# Mutating a nanobody against a Paenibacillus S-layer protein

The target was an S-layer homology domain-containing protein from Paenibacillus.

Target sequence: MLVRAFDLRDDGTPLNWNDVKETDWHYTVIAAAKQAGLVQGTGKDRFEPNRPITRQEMAVMAAKALGAFTSTPAAANAESVLVRFKDREAIASYAAKAVAMLAQAGIVKGTGSGLFYPKGEGNRAQAAVIDWNIVQKKE

Starting nanobody, numbered sequentially along the chain: DVQLQESGGGLVQAGGSLRLSCAASGSVLSFAAMGWWRQAPGKEREFVARILRDGRIKLADSVKGRFTISIDSAENTLALQMNRLKPEDTAVYYCFAFVGDLYWGQGTQVTVSS

All structures and binding outcomes here were predicted from models of the complex, and none was measured.

## 1. Positions 58 and 96

The first mutant changed K to G at position 58 and F to L at position 96. In the binder's CDR2, K58 lay against target S71 and formed a salt bridge with target E139, while F96 in CDR3 rested on target A68.

This form was predicted to perform far worse than the starting design, which remained the current lead. It could not be placed reliably on the target. Both side chains had shrunk, and either loss could have been responsible.

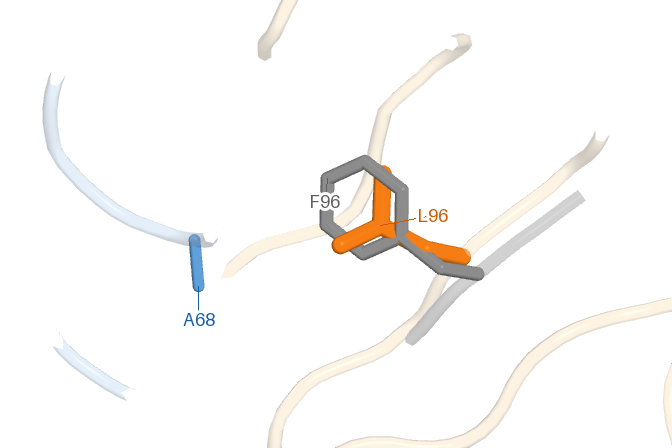
F to L at binder position 96 is shown near A68, with the old side chain gray, the new one orange and target residues blue. Throughout, dashed lines are the polar contacts of just the one model drawn; the text follows the consensus of the predictions, so the two can differ.

## 2. Position 102

The mutation was L to R at position 102. In CDR3, L102 lay against target K64.

Introduced into the binder, it compromised the predicted affinity and was not kept. No dependable binding geometry emerged. Leucine can cover the hydrocarbon stem of a lysine, whereas arginine may have brought an unwelcome positive charge beside it.

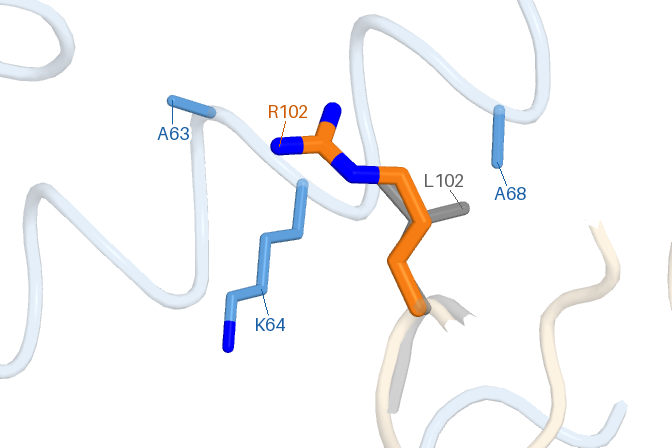
L to R at binder position 102 is shown with target A63, K64 and A68.

## 3. Positions 99 and 102

This mutant combined V to G at position 99 with L to F at position 102. The backbone of V99, in CDR3, hydrogen-bonded to target Q40, and L102 touched target K64.

The pair left the modeled hold on the target much looser, and the current lead stood. The mutant's placement was uncertain. Glycine may have made the loop too flexible, or phenylalanine may have fitted poorly beside K64.

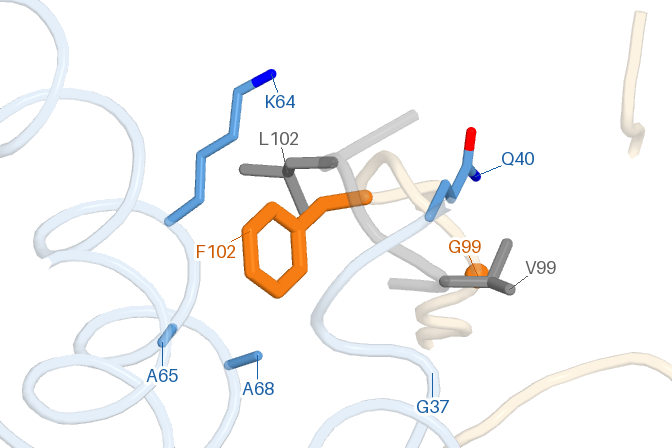
V to G at binder position 99 and L to F at position 102 are shown with target G37, Q40, K64, A65 and A68.

## 4. Position 33

The mutation was A to L at position 33. The methyl group of A33, in CDR1, touched target F69.

Predicted affinity fell, and the mutation was dropped. The model gave no trustworthy arrangement of the complex. Leucine suits an aromatic neighbor chemically, so the likelier problem was lack of room.

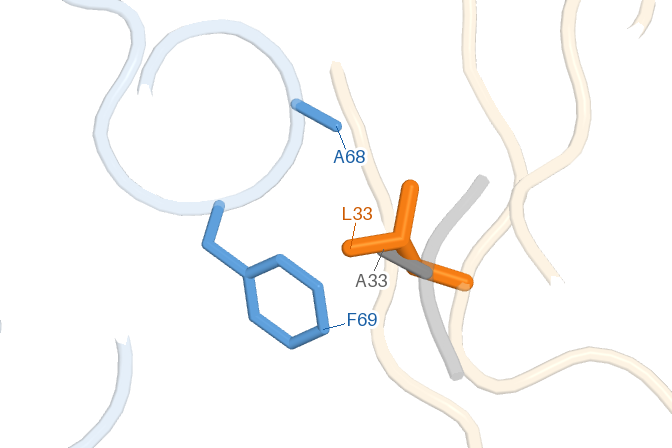
A to L at binder position 33 is shown with target A68 and F69.

## 5. Position 58

The mutation was K to R at position 58, where the lysine contacted target S71 and paired with target E139.

The computed consequence was weaker binding, so lysine stayed. No reliable complex was obtained. Since the charge was preserved, the broader tip of arginine may have mattered, but no contacts were available to confirm this.

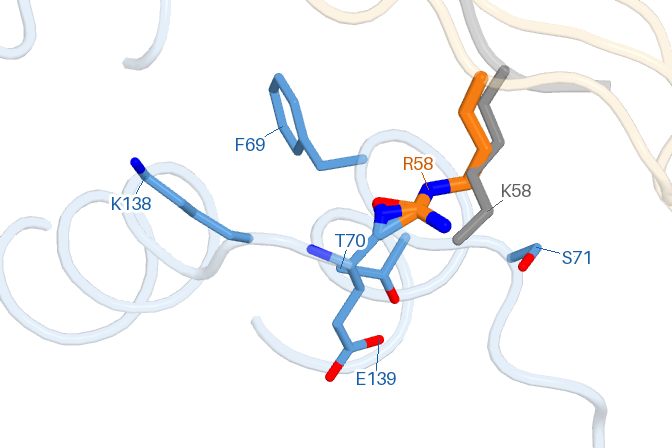
K to R at binder position 58 is shown with target F69, T70, S71, K138 and E139.

## 6. Positions 52 and 99

This mutant changed L to R at position 52 and V to R at position 99. In CDR2, L52 rested against target F69, while V99 bonded through its backbone to target Q40.

The pair was expected to improve binding, and the mutant became the current lead. R52 kept the F69 contact and added a salt bridge to target E139, and R99 preserved the backbone bond. Elsewhere, binder W37 gained a hydrogen bond to the backbone of target G67, binder R50 settled against F69, and binder R56 was no longer near the like charge of target K138. Arginine plausibly suited position 52 by offering both a surface for the ring and a charge for the acid, although the gain could not be assigned to either mutation alone.

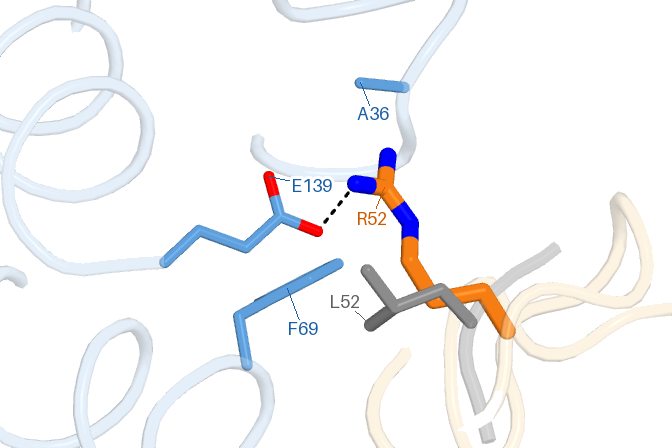
L to R at binder position 52 is shown with target A36, F69 and E139.

## 7. Positions 32 and 101

The mutations were A to N at position 32 and D to N at position 101. In CDR1, A32 touched target G37 and F69, while D101 in CDR3 formed a salt bridge with target K64.

This form was predicted to perform far worse than the current lead and was discarded. Its position on the target was unresolved. A larger polar group beside F69, the loss of charge beside K64, or both could have explained the result.

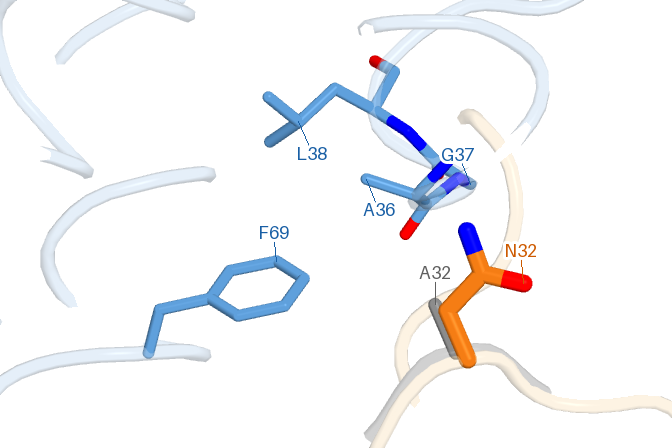
A to N at binder position 32 is shown laid onto the earlier design's pose, with target A36, G37, L38 and F69.

## 8. Position 101

Here D to N at position 101 was made alone, replacing the partner of target K64.

On its own, it severely compromised the predicted affinity and was not kept. The binder again lacked a credible placement. Asparagine is about the size of aspartate but neutral, which suggested that the salt bridge mattered. This mutation was enough to account for the preceding result, leaving the effect of asparagine at position 32 unknown.

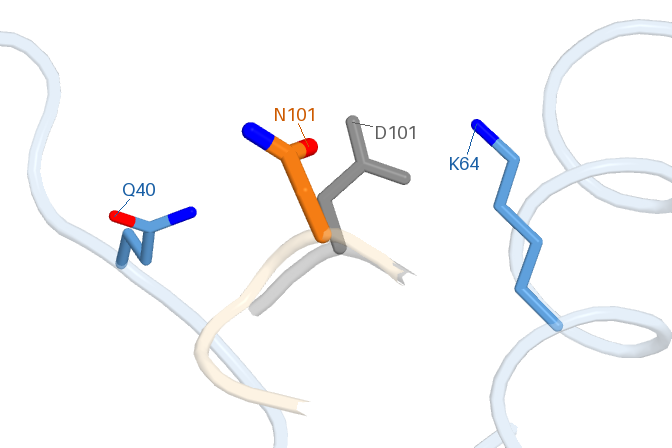
D to N at binder position 101 is shown laid onto the earlier design's pose, with target Q40 and K64.

## 9. Position 52

The mutation was R to G at position 52. R52 lay against target F69 and paired with target E139.

It left the modeled hold much looser than that of the current lead, so arginine stayed. No well-defined complex formed in the model. Glycine could supply neither the charge nor the cover for F69 that both leucine and arginine had provided.

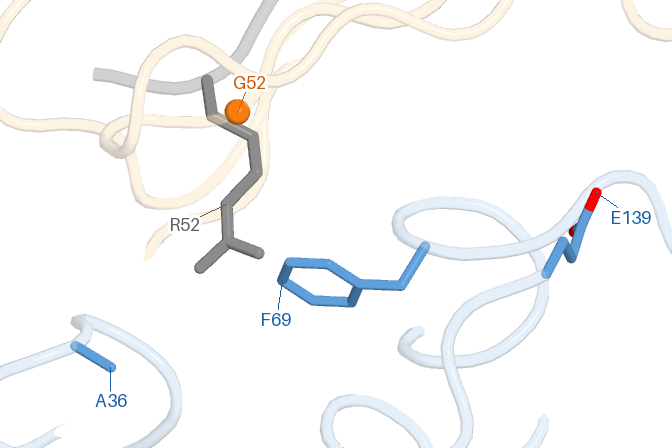
R to G at binder position 52 is shown with target A36, F69 and E139.

## 10. Position 99

The mutation was R to N at position 99, a residue whose backbone hydrogen-bonded to target Q40.

Predicted affinity declined, and the current lead was retained. N99 only grazed target G37 and Q40. Binder A32 lost its contact with target F69, and binder R53 and G100 lost their hydrogen bonds to the backbone of target Q35 and G37, respectively. These scattered losses suggested that position 99 helped set how the loops sat on the target.

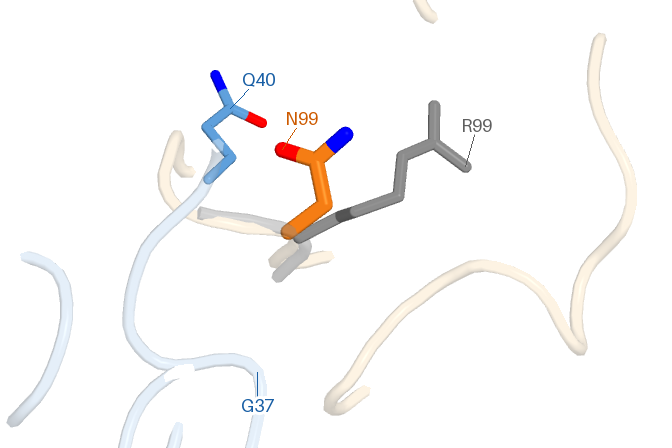
R to N at binder position 99 is shown with target G37 and Q40.

## 11. Positions 32 and 50

This mutant combined A to I at position 32 with R to N at position 50. A32 touched target G37 and F69. In the current lead, R50 of CDR2 lay against target A68 and F69 and formed a salt bridge with target E139.

The computed consequence was much weaker binding, and neither mutation was kept. The binding geometry was uncertain. Isoleucine may have crowded a tight site, while asparagine lacked the reach and charge of arginine.

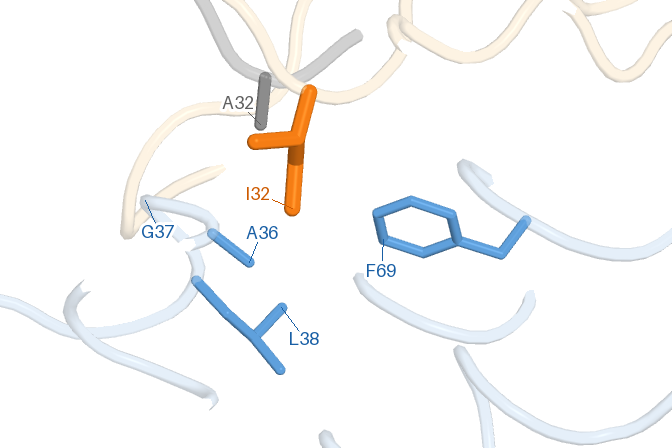
A to I at binder position 32 is shown with target A36, G37, L38 and F69.

## 12. Positions 50 and 96

The mutations were R to K at position 50 and F to Y at position 96. R50 contacted target A68, F69 and E139, and F96 rested on A68.

The pair was expected to weaken binding greatly and was set aside. The model could not seat this mutant with confidence. Although both changes were conservative, lysine lacked the flat, hydrogen-bonding tip of arginine, and tyrosine added a hydroxyl at a nonpolar contact. Their effects could not be separated.

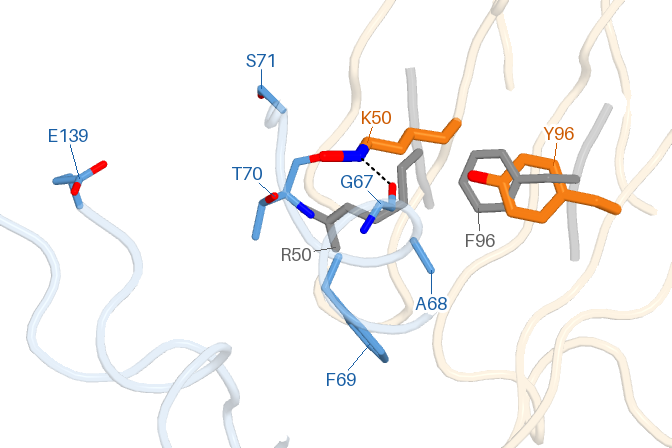
R to K at binder position 50 and F to Y at position 96 are shown with target G67, A68, F69, T70, S71 and E139.

## 13. Positions 58 and 99

This mutant changed K to Y at position 58 and R to D at position 99. In the current lead, K58 only brushed target F69 and S71, and R99 made its backbone bond to target Q40.

This form was predicted to perform worse than the current lead and was not adopted. Y58 made marginal contact with target E139. D99 kept the backbone bond and added another hydrogen bond to Q40, but binder A32 lost touch with F69. The added bond apparently did not offset the costs, whichever mutation caused them.

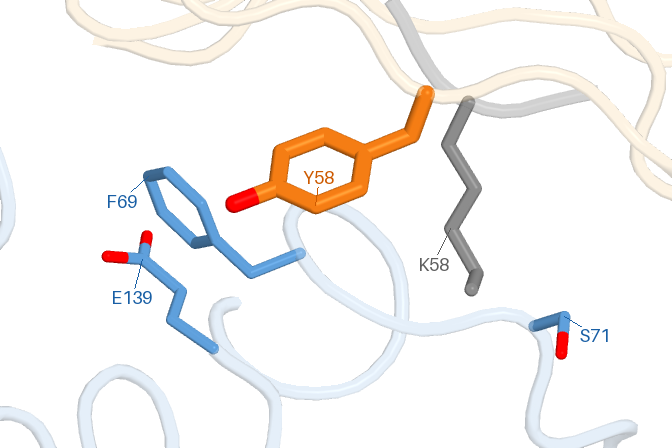
K to Y at binder position 58 is shown with target F69, S71 and E139.

## 14. Positions 50 and 102

The mutations were R to F at position 50 and L to D at position 102. R50 lay against target A68 and F69 and paired with target E139, while L102 touched target K64.

Together they sharply reduced the predicted affinity, and both were dropped. No convincing placement was found. Phenylalanine could not make the polar bonds of arginine, and aspartate, though opposite in charge to K64, gave up a nonpolar surface. Either change might have been costly.

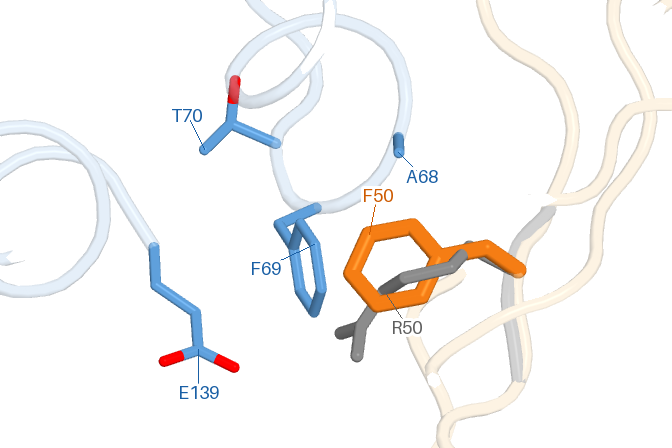
R to F at binder position 50 is shown laid onto the earlier design's pose, with target A68, F69, T70 and E139.

## 15. Positions 100 and 102

This mutant combined G to P at position 100 with L to I at position 102. G100, in CDR3, made a backbone-to-backbone hydrogen bond with target G37, and L102 touched target K64.

The pair left the modeled hold far looser, so the current lead stood. The complex was poorly defined. Proline restricts the backbone and lacks an amide hydrogen, so it may have disrupted the G37 bond, though isoleucine's different branching could also have contributed.

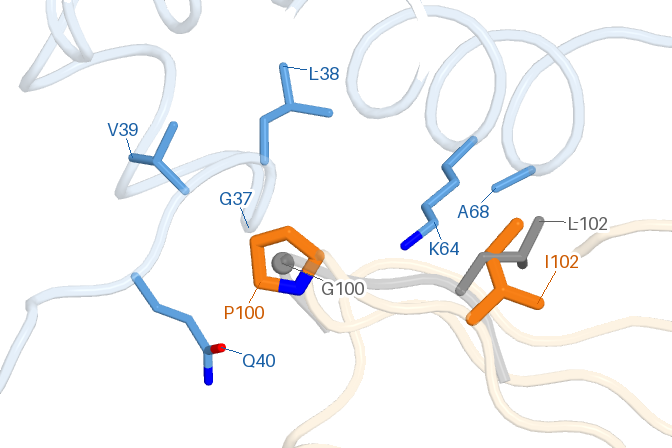
G to P at binder position 100 and L to I at position 102 are shown with target G37, L38, V39, Q40, K64 and A68.

## 16. Position 101

The mutation was D to E at position 101, the site of the salt bridge to target K64.

Predicted affinity dropped steeply, and aspartate was retained. The mutant had no reliable orientation on the target. Glutamate kept the charge but was one methylene longer. Taken with the asparagine result, this suggested that the site needed both the charge and the short reach of aspartate.

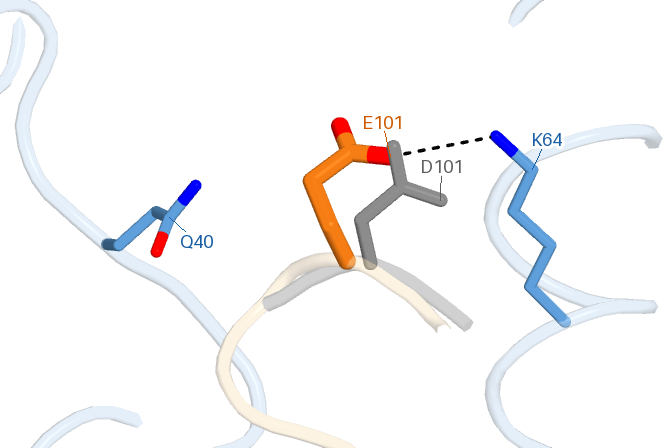
D to E at binder position 101 is shown with target Q40 and K64.

## 17. Position 58

The mutation was K to H at position 58, where the lysine made only glancing contact with target F69 and S71.

The computed consequence was improved binding, and this mutant became the current lead. H58 itself made no consistent contact with the target. Binder R50 gained contact with target T70 and a hydrogen bond to its backbone, while binder R52 lost its E139 salt bridge and gained a bond to the backbone of target F69. The benefit seemed indirect, perhaps because a compact, largely neutral ring let these arginines resettle. The contacts did not explain why histidine in particular had this effect.

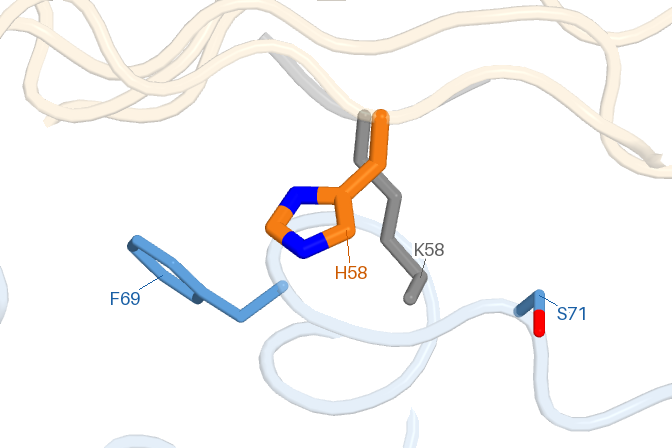
K to H at binder position 58 is shown with target F69 and S71.

## 18. Position 100

The mutation was G to A at position 100, whose backbone hydrogen-bonded to that of target G37.

It was expected to improve binding and was carried forward. A100 preserved the bond and added contacts with target V39 and Q40. Its methyl group probably filled a small space and may have steadied the loop without the restrictions of proline.

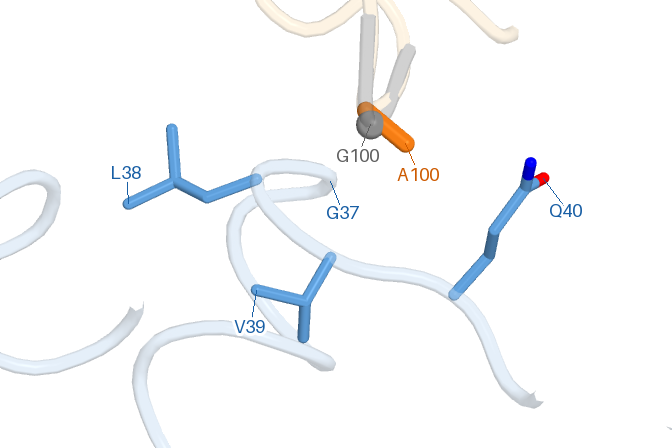
G to A at binder position 100 is shown with target G37, L38, V39 and Q40.

## The resulting design

The best design overall carried L to R at position 52, K to H at position 58, V to R at position 99 and G to A at position 100. It was predicted to bind far better than the starting nanobody, with moderate confidence in the modeled interface.

Final sequence: DVQLQESGGGLVQAGGSLRLSCAASGSVLSFAAMGWWRQAPGKEREFVARIRRDGRIHLADSVKGRFTISIDSAENTLALQMNRLKPEDTAVYYCFAFRADLYWGQGTQVTVSS

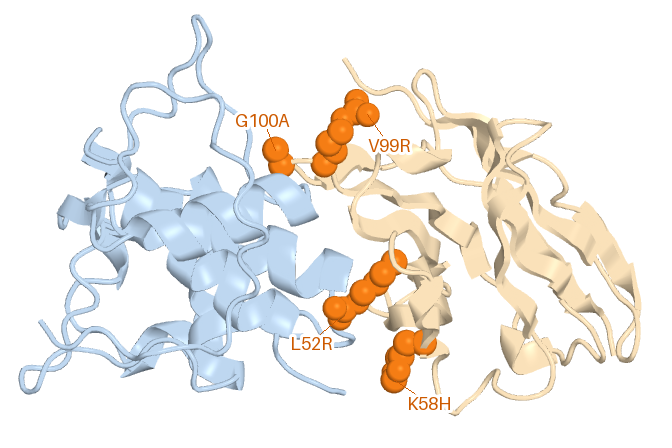
The whole final complex is shown with the target pale blue, the binder pale orange and the side chains that differ from the start as orange spheres.

## What the target wanted from a binder

The predictions favored surrounding target F69 with small alanines at binder positions 32 and 33 and long arginines at 50 and 52. Those arginines, along with binder R53 and W37, hydrogen-bonded to the target's backbone. Binder F96 and F98 covered target A68, with F98 also reaching L38, K64 and F69, although positions 37, 53 and 98 were never varied.

At target K64, the models preferred aspartate at binder position 101 and leucine at 102. Beside target G37, V39 and Q40, they preferred alanine at 100. Histidine at 58 and arginine at 99 were favored even though neither made a steady contact in the final complex, and the latter may have helped shape its loop.

The predictions argued against enlarging binder A33, stripping the side chain from position 52, neutralizing or lengthening D101, and placing a positive charge at 102. Replacing A32, R50 or F96, or putting proline at 100, also looked unfavorable, but these were tested only in pairs. Overall, the models favored close fit and backbone hydrogen bonds around target F69, together with a precisely placed acid at target K64.